# Sequence changes in a minibinder against homogentisate 1,2-dioxygenase

The target was homogentisate 1,2-dioxygenase from an unclassified *Asticcacaulis*; enzymes of this name open the aromatic ring of homogentisate during tyrosine breakdown. The sequence used may be one domain of the protein.

Target sequence: MRVGLILAITAFAPLAHAEDATKPATCAAPSDDNLPASWAAWKATQSLVPATDAAKSPDVTPGHAYALTLSPVAQIIYPVSADKPLVANTFGGLLSLKLAEGGTYGIALDGKAWIDVVKDGAIVKSVSHDHGPACTTVRKTVDFKLDPGLYAIQIANAPVANLKLAIISK

The starting design was a minibinder of 63 residues, with three helices and a C-terminal loop.

Starting design: QPILSPGEKREIKRQLKELAKRDPGQFNDLLRQAREAGNTQYIALFEAAAQEVTDEDPDFYKN

Here is the predicted structure of the unmutated complex.
């Protein structure tokens, strides 16, 4: 008989893995007023409707921010299968990105979404991610090292249809 | 399509969750096909499987 089972369960209560320095920036009143100069584009958006068909993808440019109106994921024909299962009642869209210069680019979001960057039919692996500057409206950045060329940005599984996106040269 | 028993639904959903983790592209293509065919039992199983994979993965949105 396993006499110690009850004690083992009690003794190993989770460490409140809540950890730590990786918590999202939670604050009572997020503000973008103290963003570094490299984030200036974040504070001025233009409206954009990402496509559901890659042939109609609108262009986006580094150094600009976009207030996106996303579409239901069930309506989107992703050229490369999303690297996540598509979740019902979530939103996404397709964008085109042409880069004249190579470098490290951050894709910044003010909400949840899965982001894939695609070149020549292949997903480009991100090099890092974080939550962005603390106590701002930035919620995620995903960094990619990209050569000059033509890319697709695939957005999936956003829980709400409105999403701000910017591409920040780093 | 035959009406699935509760046990059959549980097993199919388990297999769909595994597919969603291992090959999300094939998962998404089969879900599209089930929707095009109007297969409401399978659509519900795919949708539950995707939701459960998402809920069970604290890193789902980490690129």
């Amino acid at each position: 008989m396993r006499v110690g089972l009850i004690l083992a369960i009690t003794a190993f209560a989770p460490l409140a893995h809540a950890e730590d320095a990786t918590k999202p920036a939670t604050c009572a009143a997020p503000s973008d007023d103290n963003l570094p100069a490299s984030w200036a584009a974040w504070k001025a958006t233009q409206s954009l409707v990402p496509a559901t068909d890659a042939a109609k993808s609108p262009d986006v440019t580094p150094g600009h921010a976009y207030a996106l109106t996303l579409s239901p994921v069930a309506q989107i024909i992703y050229p490369v299968s999303a690297d996540k299962p598509l979740v019902a009642n979530t939103f996404g869209g397709l964008l085109s990105l042409k880069l004249a210069e190579g470098g490290t680019y951050g894709i910044a979001l003010d909400g949840k979404a899965w982001i894939d960057v695609v070149k020549d039919g292949a997903i480009v692996k991100s090099v890092s991610h974080d939550h962005g500057p603390a106590c701002t409206t930035v919620r995620k950045t995903v960094d990619f090292k990209l050569d000059p060329g033509l890319y697709a940005i695939q957005i999936a599984n956003a829980p709400v249809a409105n999403l701000k996106l910017a591409i920040i040269s780093k | 399509q035959p009406i699935l028993s509760p046990g059959e639904k549980r097993e199919i959903k388990r297999q769909l969750k595994e597919l969603a983790k291992r090959d999300p592209g094939q998962f998404n293509d089969l879900l599209r096909q089930a929707r095009e065919a109007g297969n409401t039992q399978y659509i519900a199983l795919f949708e539950a499987a995707a939701q459960e994979v998402t809920d069970e993965d604290p890193d789902f949105y980490k690129n």

It sat on two neighbouring parts of the target. Its helices covered the loop from S81 to N89: binder A20, P24 and F27 met target P85, N28 hydrogen-bonded through its side chain to the backbone of K84 and L86, and E47 and A50 lay against A88 and V87. Its C-terminal loop, F60 to N63, reached target strands and loops around W114, I115, K140, V142 and N157. Every structure and every outcome below is a computer prediction; none has been tested at the bench.

Each step changed one or two residues of the best design so far, called the reference.

## 1. P24F and R35G

Both mutations lay in helix 2. P24 touched target D83, K84 and P85, while R35 made only slight contact with A74 and A88. Together the mutations were expected to reduce affinity sharply, so the starting design remained the reference. Neither new residue could be placed reliably. Phenylalanine is much bulkier than proline, and glycine tends to loosen helices; either may have contributed, and the pair cannot be separated.

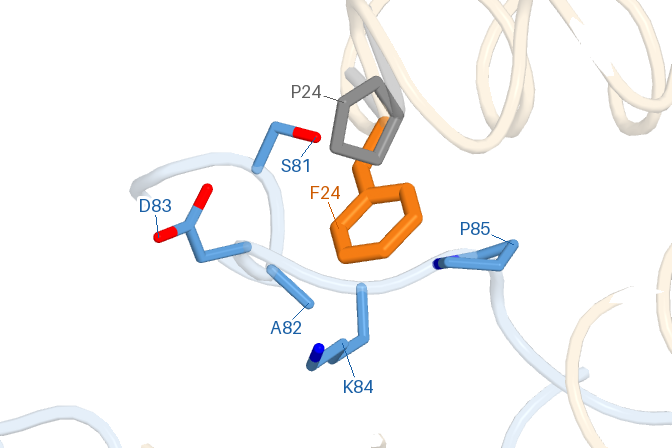
Close-up of P24F, the variant laid onto the earlier design's pose, with the old side chain gray, the new one orange and target residues S81, A82, D83, K84 and P85 blue. Only one of the repeated predictions is pictured each time, with dashes for its possible hydrogen bonds; the text follows the consensus of the predictions, so the two can differ.

## 2. D57Y and N63W

Both positions were in the C-terminal loop. D57 came only loosely near target K84. N63 lay against W114 and V142, and hydrogen-bonded to K140, through its side chain to the backbone of I115, and through its own backbone to S126. The modelled interaction got much weaker, and the reference was kept. W63 kept only slight contact with W114 and K140, Y57 found no lasting partner, and F60 lost K84, P85 and N157. New contacts from T54, D59 and Y61 did not compensate. A likely reason is that bulky tryptophan could not replace the small, polar asparagine.

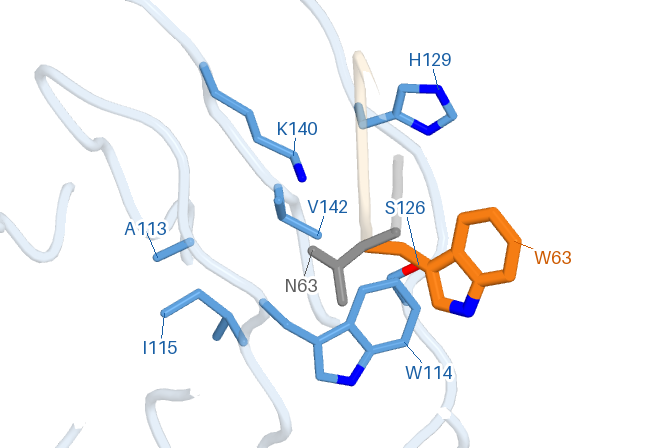
Close-up of N63W, with target residues A113, W114, I115, S126, H129, K140 and V142.

## 3. T54K

T54, in helix 3, made slight contact with target V87. Lysine here was predicted to diminish binding severely, and the reference stood. K54 had no dependable position in the model. Lysine's charge is poorly suited to a nonpolar neighbour such as V87, but so slight a contact does not explain so large a loss.

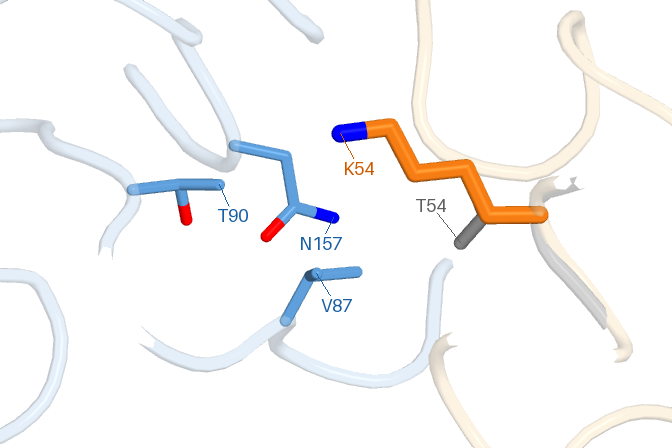
Close-up of T54K, the variant laid onto the earlier design's pose, with target residues V87, T90 and N157.

## 4. P24N

This step changed P24 alone, again replacing the residue that met target D83, K84 and P85. Asparagine was expected to hurt affinity badly, and the reference did not change. N24 could not be located with confidence. Proline is compact and nonpolar; asparagine is polar, which probably suits the surface of P85 less well.

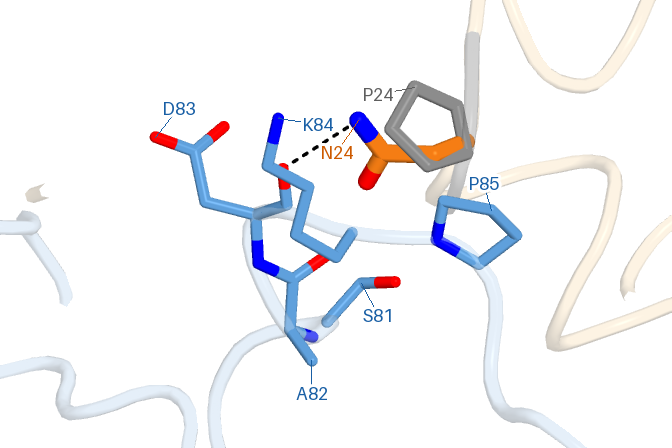
Close-up of P24N, with target residues S81, A82, D83, K84 and P85.

## 5. A20V and N28L

A20, in helix 1, touched target P85. N28, in helix 2, touched P85 and L86 and hydrogen-bonded through its side chain to the backbone of K84 and L86. The double mutant was predicted to bind far more weakly, leaving the reference in place. The model settled on no clear arrangement for either residue. Leucine cannot form the side-chain hydrogen bonds of N28, a plausible cause, though the share due to A20V is unknown.

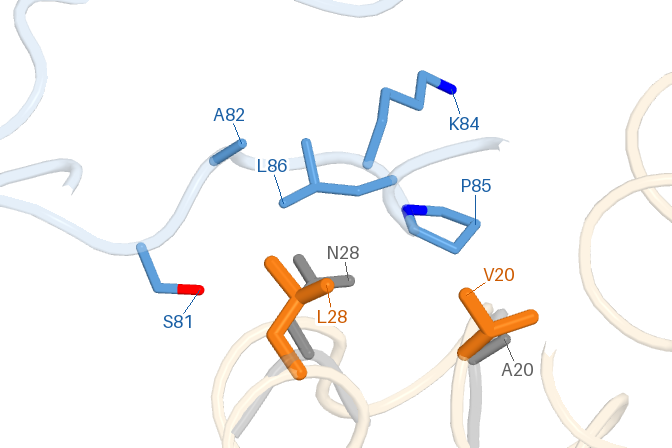
Close-up of N28L and A20V, the variant laid onto the earlier design's pose, with target residues S81, A82, K84, P85 and L86.

## 6. E47R and N63F

E47, in helix 3, lay against target A88; N63 held its contacts with W114, I115, S126, K140 and V142. With both replaced, a large loss of affinity was expected, and the reference was retained. R47 still met A88. F63 lay against L109, I115 and V142 but lost the hydrogen bonds of N63, while the backbone bond from Y61 to K140 and the contact of P24 with P85 also disappeared. Phenylalanine's nonpolar side chain cannot replace asparagine's polar one, which may account for part of the loss.

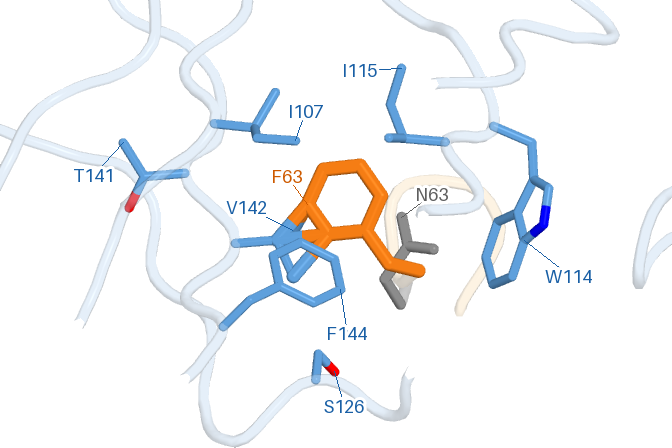
Close-up of N63F, with target residues I107, W114, I115, S126, T141, V142 and F144.

## 7. R35I

R35, in helix 2, had only a slight hold on target A74 and A88. Changed alone to isoleucine, it was predicted to boost binding, and R35I was carried forward in the new reference. I35 settled against A74, and E47 moved from A88 to N89, gaining a hydrogen bond there. The likely reason is that a nonpolar side chain suits an alanine better than a charged one does.

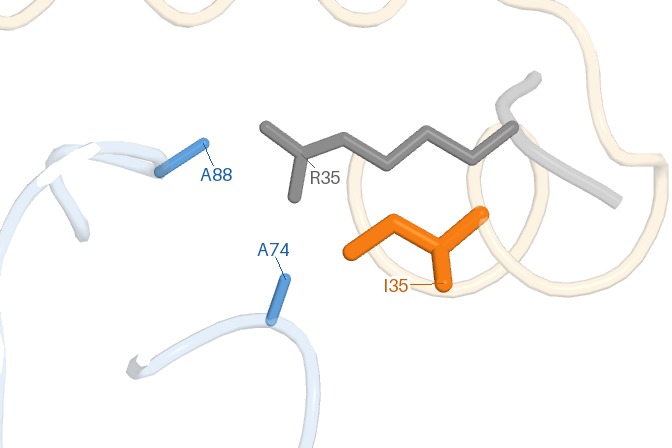
Close-up of R35I, with target residues A74 and A88.

## 8. A50P

A50, in helix 3, touched target V87. With proline there, the modelled interaction got weaker, and the R35I design remained the reference. P50 made only slight contact with A88, and E47 lost N89. N28 exchanged its hydrogen bond with S81 for one to the backbone of A82, while D29 and E36 gained contacts with S81 and I77. Proline generally disrupts a helix, which may have disturbed this part of the interface.

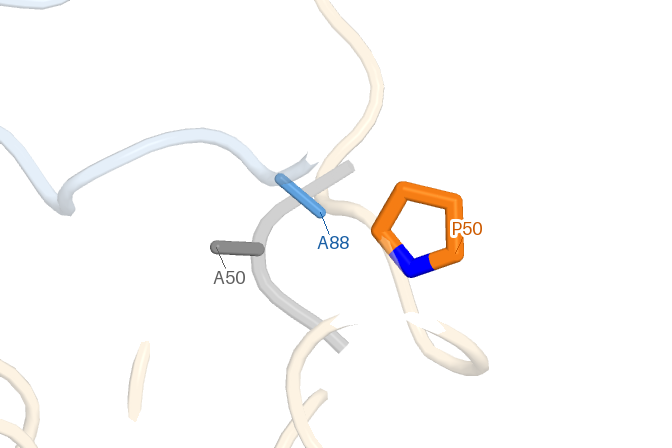
Close-up of A50P, the old binder laid onto the new pose, with target residue A88.

## 9. D57F

In the current reference, D57 formed a salt bridge with target K84. Its replacement by phenylalanine was expected to reduce affinity, so the mutation was dropped. F57 had no stable contact, F60 lost N157, and Y61 lost A113 and N157. An uncharged ring cannot form a salt bridge with lysine, the simplest explanation for the weakening.

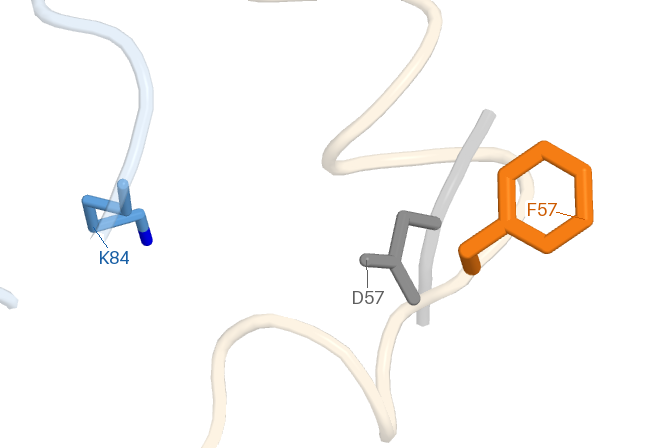
Close-up of D57F, with target residue K84.

## 10. F60E

F60, in the C-terminal loop, lay against target K84, P85 and N157. Glutamate left the predicted affinity essentially unchanged, and the reference was not replaced. E60 came only lightly near K140. Y61 gave up K112 and A113 but gained contact and a hydrogen bond with H131; A50 gained P85 as N28 lost it. These gains may have offset the lost aromatic contacts.

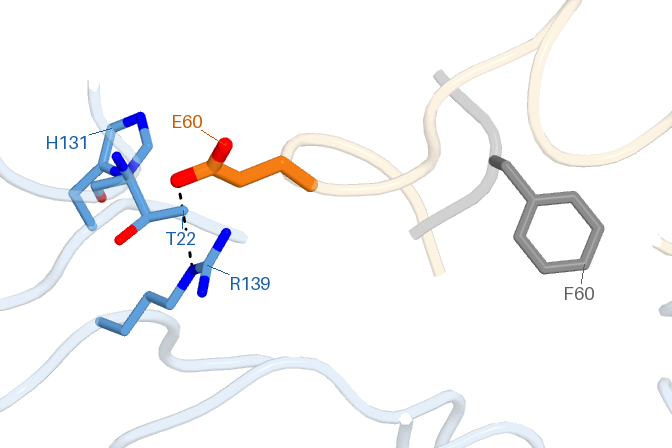
Close-up of F60E, the old binder laid onto the new pose, with target residues T22, H131 and R139.

## 11. E47L and K62Y

E47 touched and hydrogen-bonded to target N89, and K62, in the loop, lay against H129. The pair was predicted to diminish binding greatly, so neither mutation was kept. Neither L47 nor Y62 had a trustworthy placement. Leucine cannot hydrogen-bond to N89 through its side chain, a possible contribution, but K62Y may matter as much.

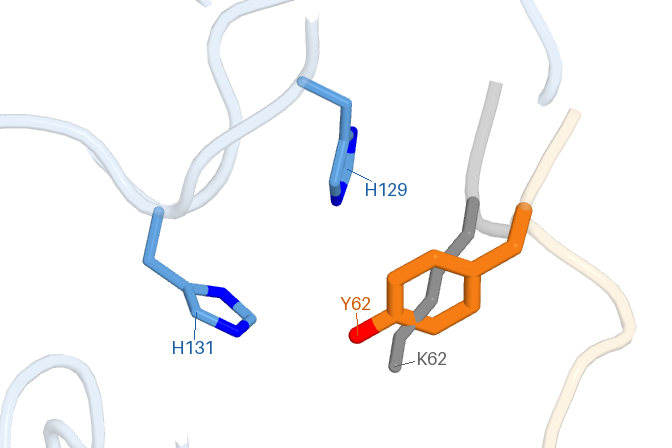
Close-up of K62Y, the variant laid onto the earlier design's pose, with target residues H129 and H131.

## 12. F27M and K62N

F27, in helix 2, met target P85, and K62 met H129. Together these mutations were expected to hurt binding severely, and the reference held. N62 still touched H129, but M27 lost its hold on the target. N28 lost its hydrogen bond to S81, I35 lost A74, and E47 exchanged its hydrogen bond with N89 for contact with A88. The loss of the aromatic ring beside P85 is a plausible cause, though the effects were not isolated.

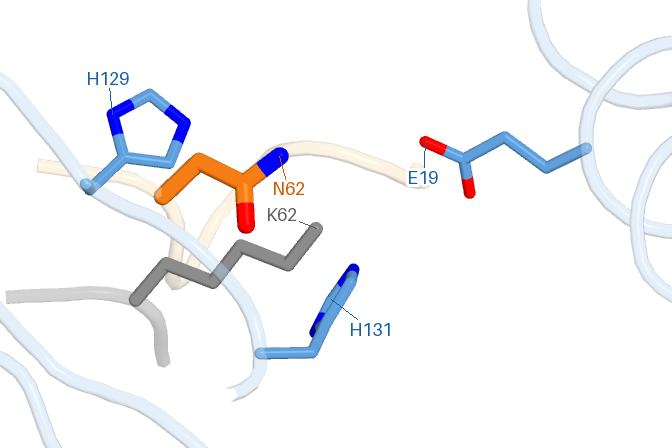
Close-up of K62N, the old binder laid onto the new pose, with target residues E19, H129 and H131.

## 13. R32W and N63W

R32, in helix 2, hydrogen-bonded through its side chain to the backbone of target I76; N63 kept its network around I115, S126 and K140. With tryptophan at both positions, the modelled interaction got far weaker, and the reference was unchanged. Neither tryptophan could be positioned with confidence. Two large aromatic side chains probably fitted poorly where polar ones had been, but their effects cannot be divided.

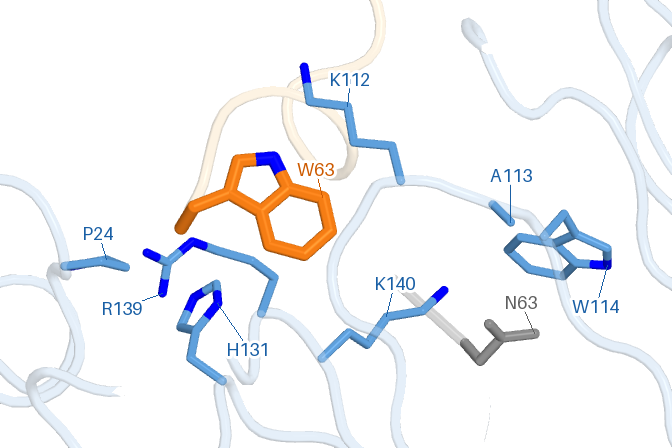
Close-up of N63W, the variant laid onto the earlier design's pose, with target residues P24, K112, A113, W114, H131, R139 and K140.

## 14. R32D

Here R32, the partner of the I76 backbone, was changed alone. Aspartate was predicted to cause a large drop in affinity, and the reference stayed as it was. The binder shifted, and D32 had no lasting contact. N28 lost S81, I35 lost A74, and E47 moved from N89 back to A88. Aspartate is shorter than arginine and opposite in charge, so it probably could not take over arginine's role.

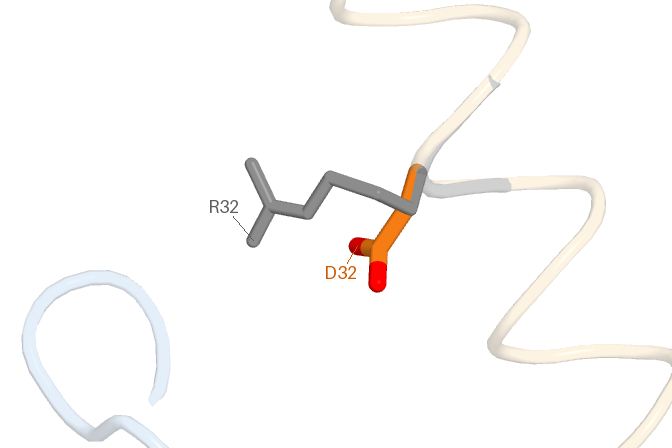
Close-up of R32D, the old binder laid onto the new pose, with no target residue close enough to be drawn.

## 15. P24Y and R32A

P24 still touched target D83, K84 and P85, and R32 the backbone of I76. Changing both was expected to weaken binding greatly, so both original residues were kept. The model placed neither replacement reliably. Alanine cannot make the side-chain hydrogen bond of R32, and tyrosine is far larger than proline; either change could have contributed.

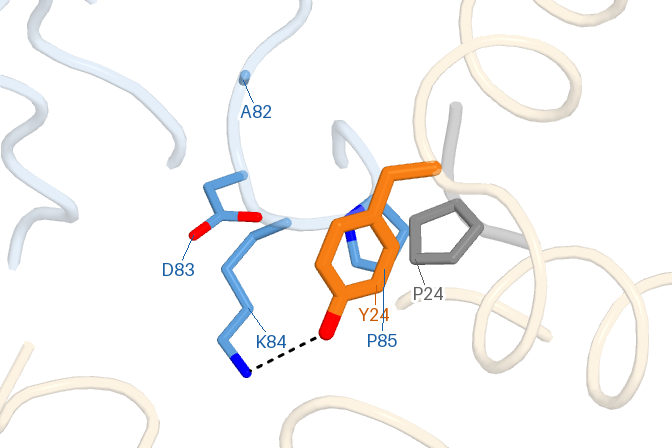
Close-up of P24Y, with target residues A82, D83, K84 and P85.

## 16. A20V and N63L

A20 touched target P85, and N63 kept its contacts with W114, I115, S126, K140 and V142. For this pair a steep fall in affinity was predicted, and the reference survived. Both new side chains lacked a reliable position. Leucine cannot replace the side-chain hydrogen bond from N63 to the I115 backbone, a likely factor, with the part played by A20V unresolved.

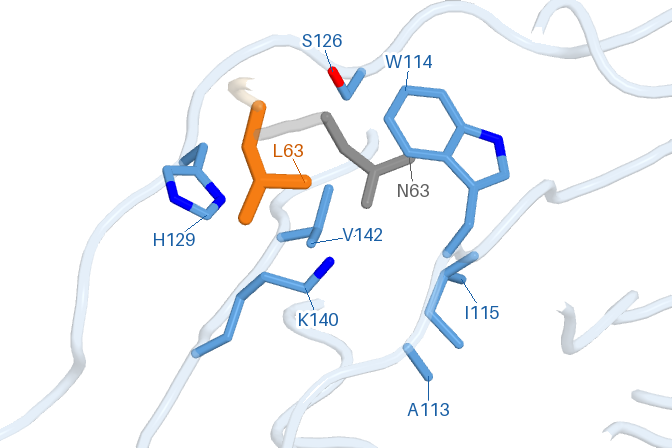
Close-up of N63L, the variant laid onto the earlier design's pose, with target residues A113, W114, I115, S126, H129, K140 and V142.

## 17. E47Q and N63Q

E47 touched and hydrogen-bonded to target N89, while N63 kept the same network. Glutamine at both positions was expected to enhance affinity, and both mutations joined R35I in the new reference. The binder shifted slightly in character as well as position: Q47 met both A88 and N89 without the earlier hydrogen bond, and D57 lost its salt bridge with K84. Q63 kept every contact of N63 and added one with I115. Glutamine has the same amide group as asparagine on a longer side chain, which may explain that result; the two mutations were not tested apart.

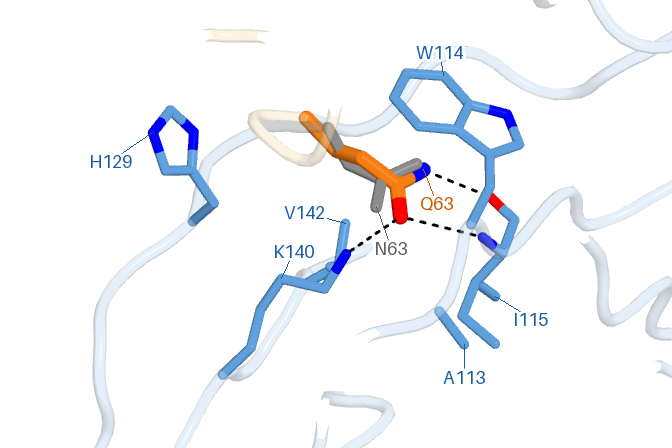
Close-up of N63Q, the old binder laid onto the new pose, with target residues A113, W114, I115, H129, K140 and V142.

## 18. A20E and Q47D

A20 lay against target P85, and Q47 against A88 and N89. The two acidic replacements were predicted to diminish binding severely, and the reference was kept. Neither could be placed with confidence. Adding negative charge beside the nonpolar P85 and A88 is a plausible cause, shared between the mutations in unknown proportion.

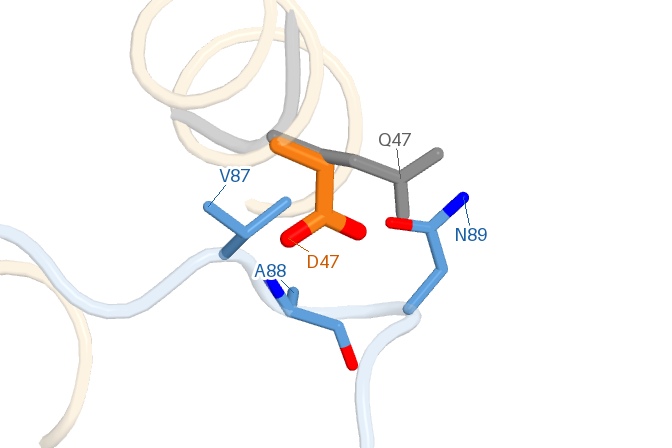
Close-up of Q47D, the variant laid onto the earlier design's pose, with target residues V87, A88 and N89.

## 19. N28Y

N28 hydrogen-bonded to target S81 and, through its side chain, to the backbone of K84 and L86, while touching P85 and L86. Tyrosine alone was expected to hurt affinity badly, and the reference again stood. Y28 had no dependable placement. Its large ring probably could not replace the compact amide of asparagine.

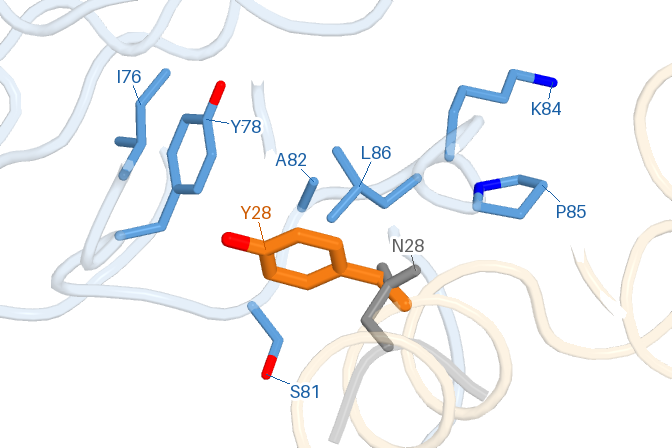
Close-up of N28Y, with target residues I76, Y78, S81, A82, K84, P85 and L86.

## The final design

The best design was the one from step 17, carrying R35I, E47Q and N63Q. It was predicted to bind far more strongly than the starting design.

Final design: QPILSPGEKREIKRQLKELAKRDPGQFNDLLRQAIEAGNTQYIALFQAAAQEVTDEDPDFYKQ

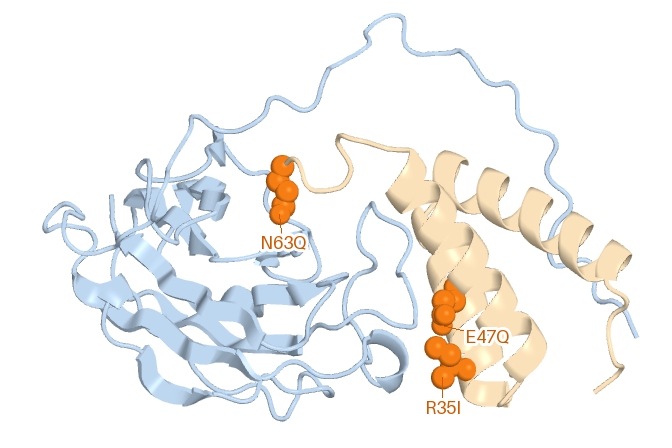
The whole final complex, with the target pale blue, the binder pale orange and the side chains that differ from the start shown as orange spheres.

## What this target wants from a binder

The predictions favor a binder that grips the target loop from S81 to N89 with its helices and the strands around I115 and K140 with its C-terminal loop.

On the first surface, position 24 favored compact, nonpolar proline: asparagine alone was predicted to be very costly, and the larger aromatics fared no better in pairs. Position 28 favored asparagine, whose amide reaches the K84 and L86 backbone; tyrosine alone was strongly unfavorable, as was leucine in a pair. A20 and F27 both met P85, and their replacements accompanied large losses, but always beside another mutation.

Around these contacts, position 35 favored nonpolar isoleucine against A74, the clearest single gain. Position 32 favored arginine, with aspartate alone strongly unfavorable. Lysine at 54 and, less severely, proline at 50 are best avoided in helix 3. At 47, glutamine appeared in the best design, while arginine, leucine and aspartate appeared in weaker pairs; none was tested alone.

On the second surface, position 63 appears to need a polar amide. Glutamine kept the network with I115, S126 and K140, whereas tryptophan, phenylalanine and leucine accompanied large losses, though always with a partner mutation. Position 60 tolerated glutamate. Phenylalanine at 57 was unfavorable, yet the best design lacked the D57 salt bridge with K84, so that bridge seems helpful in some poses rather than essential. The role of K62 remains unresolved.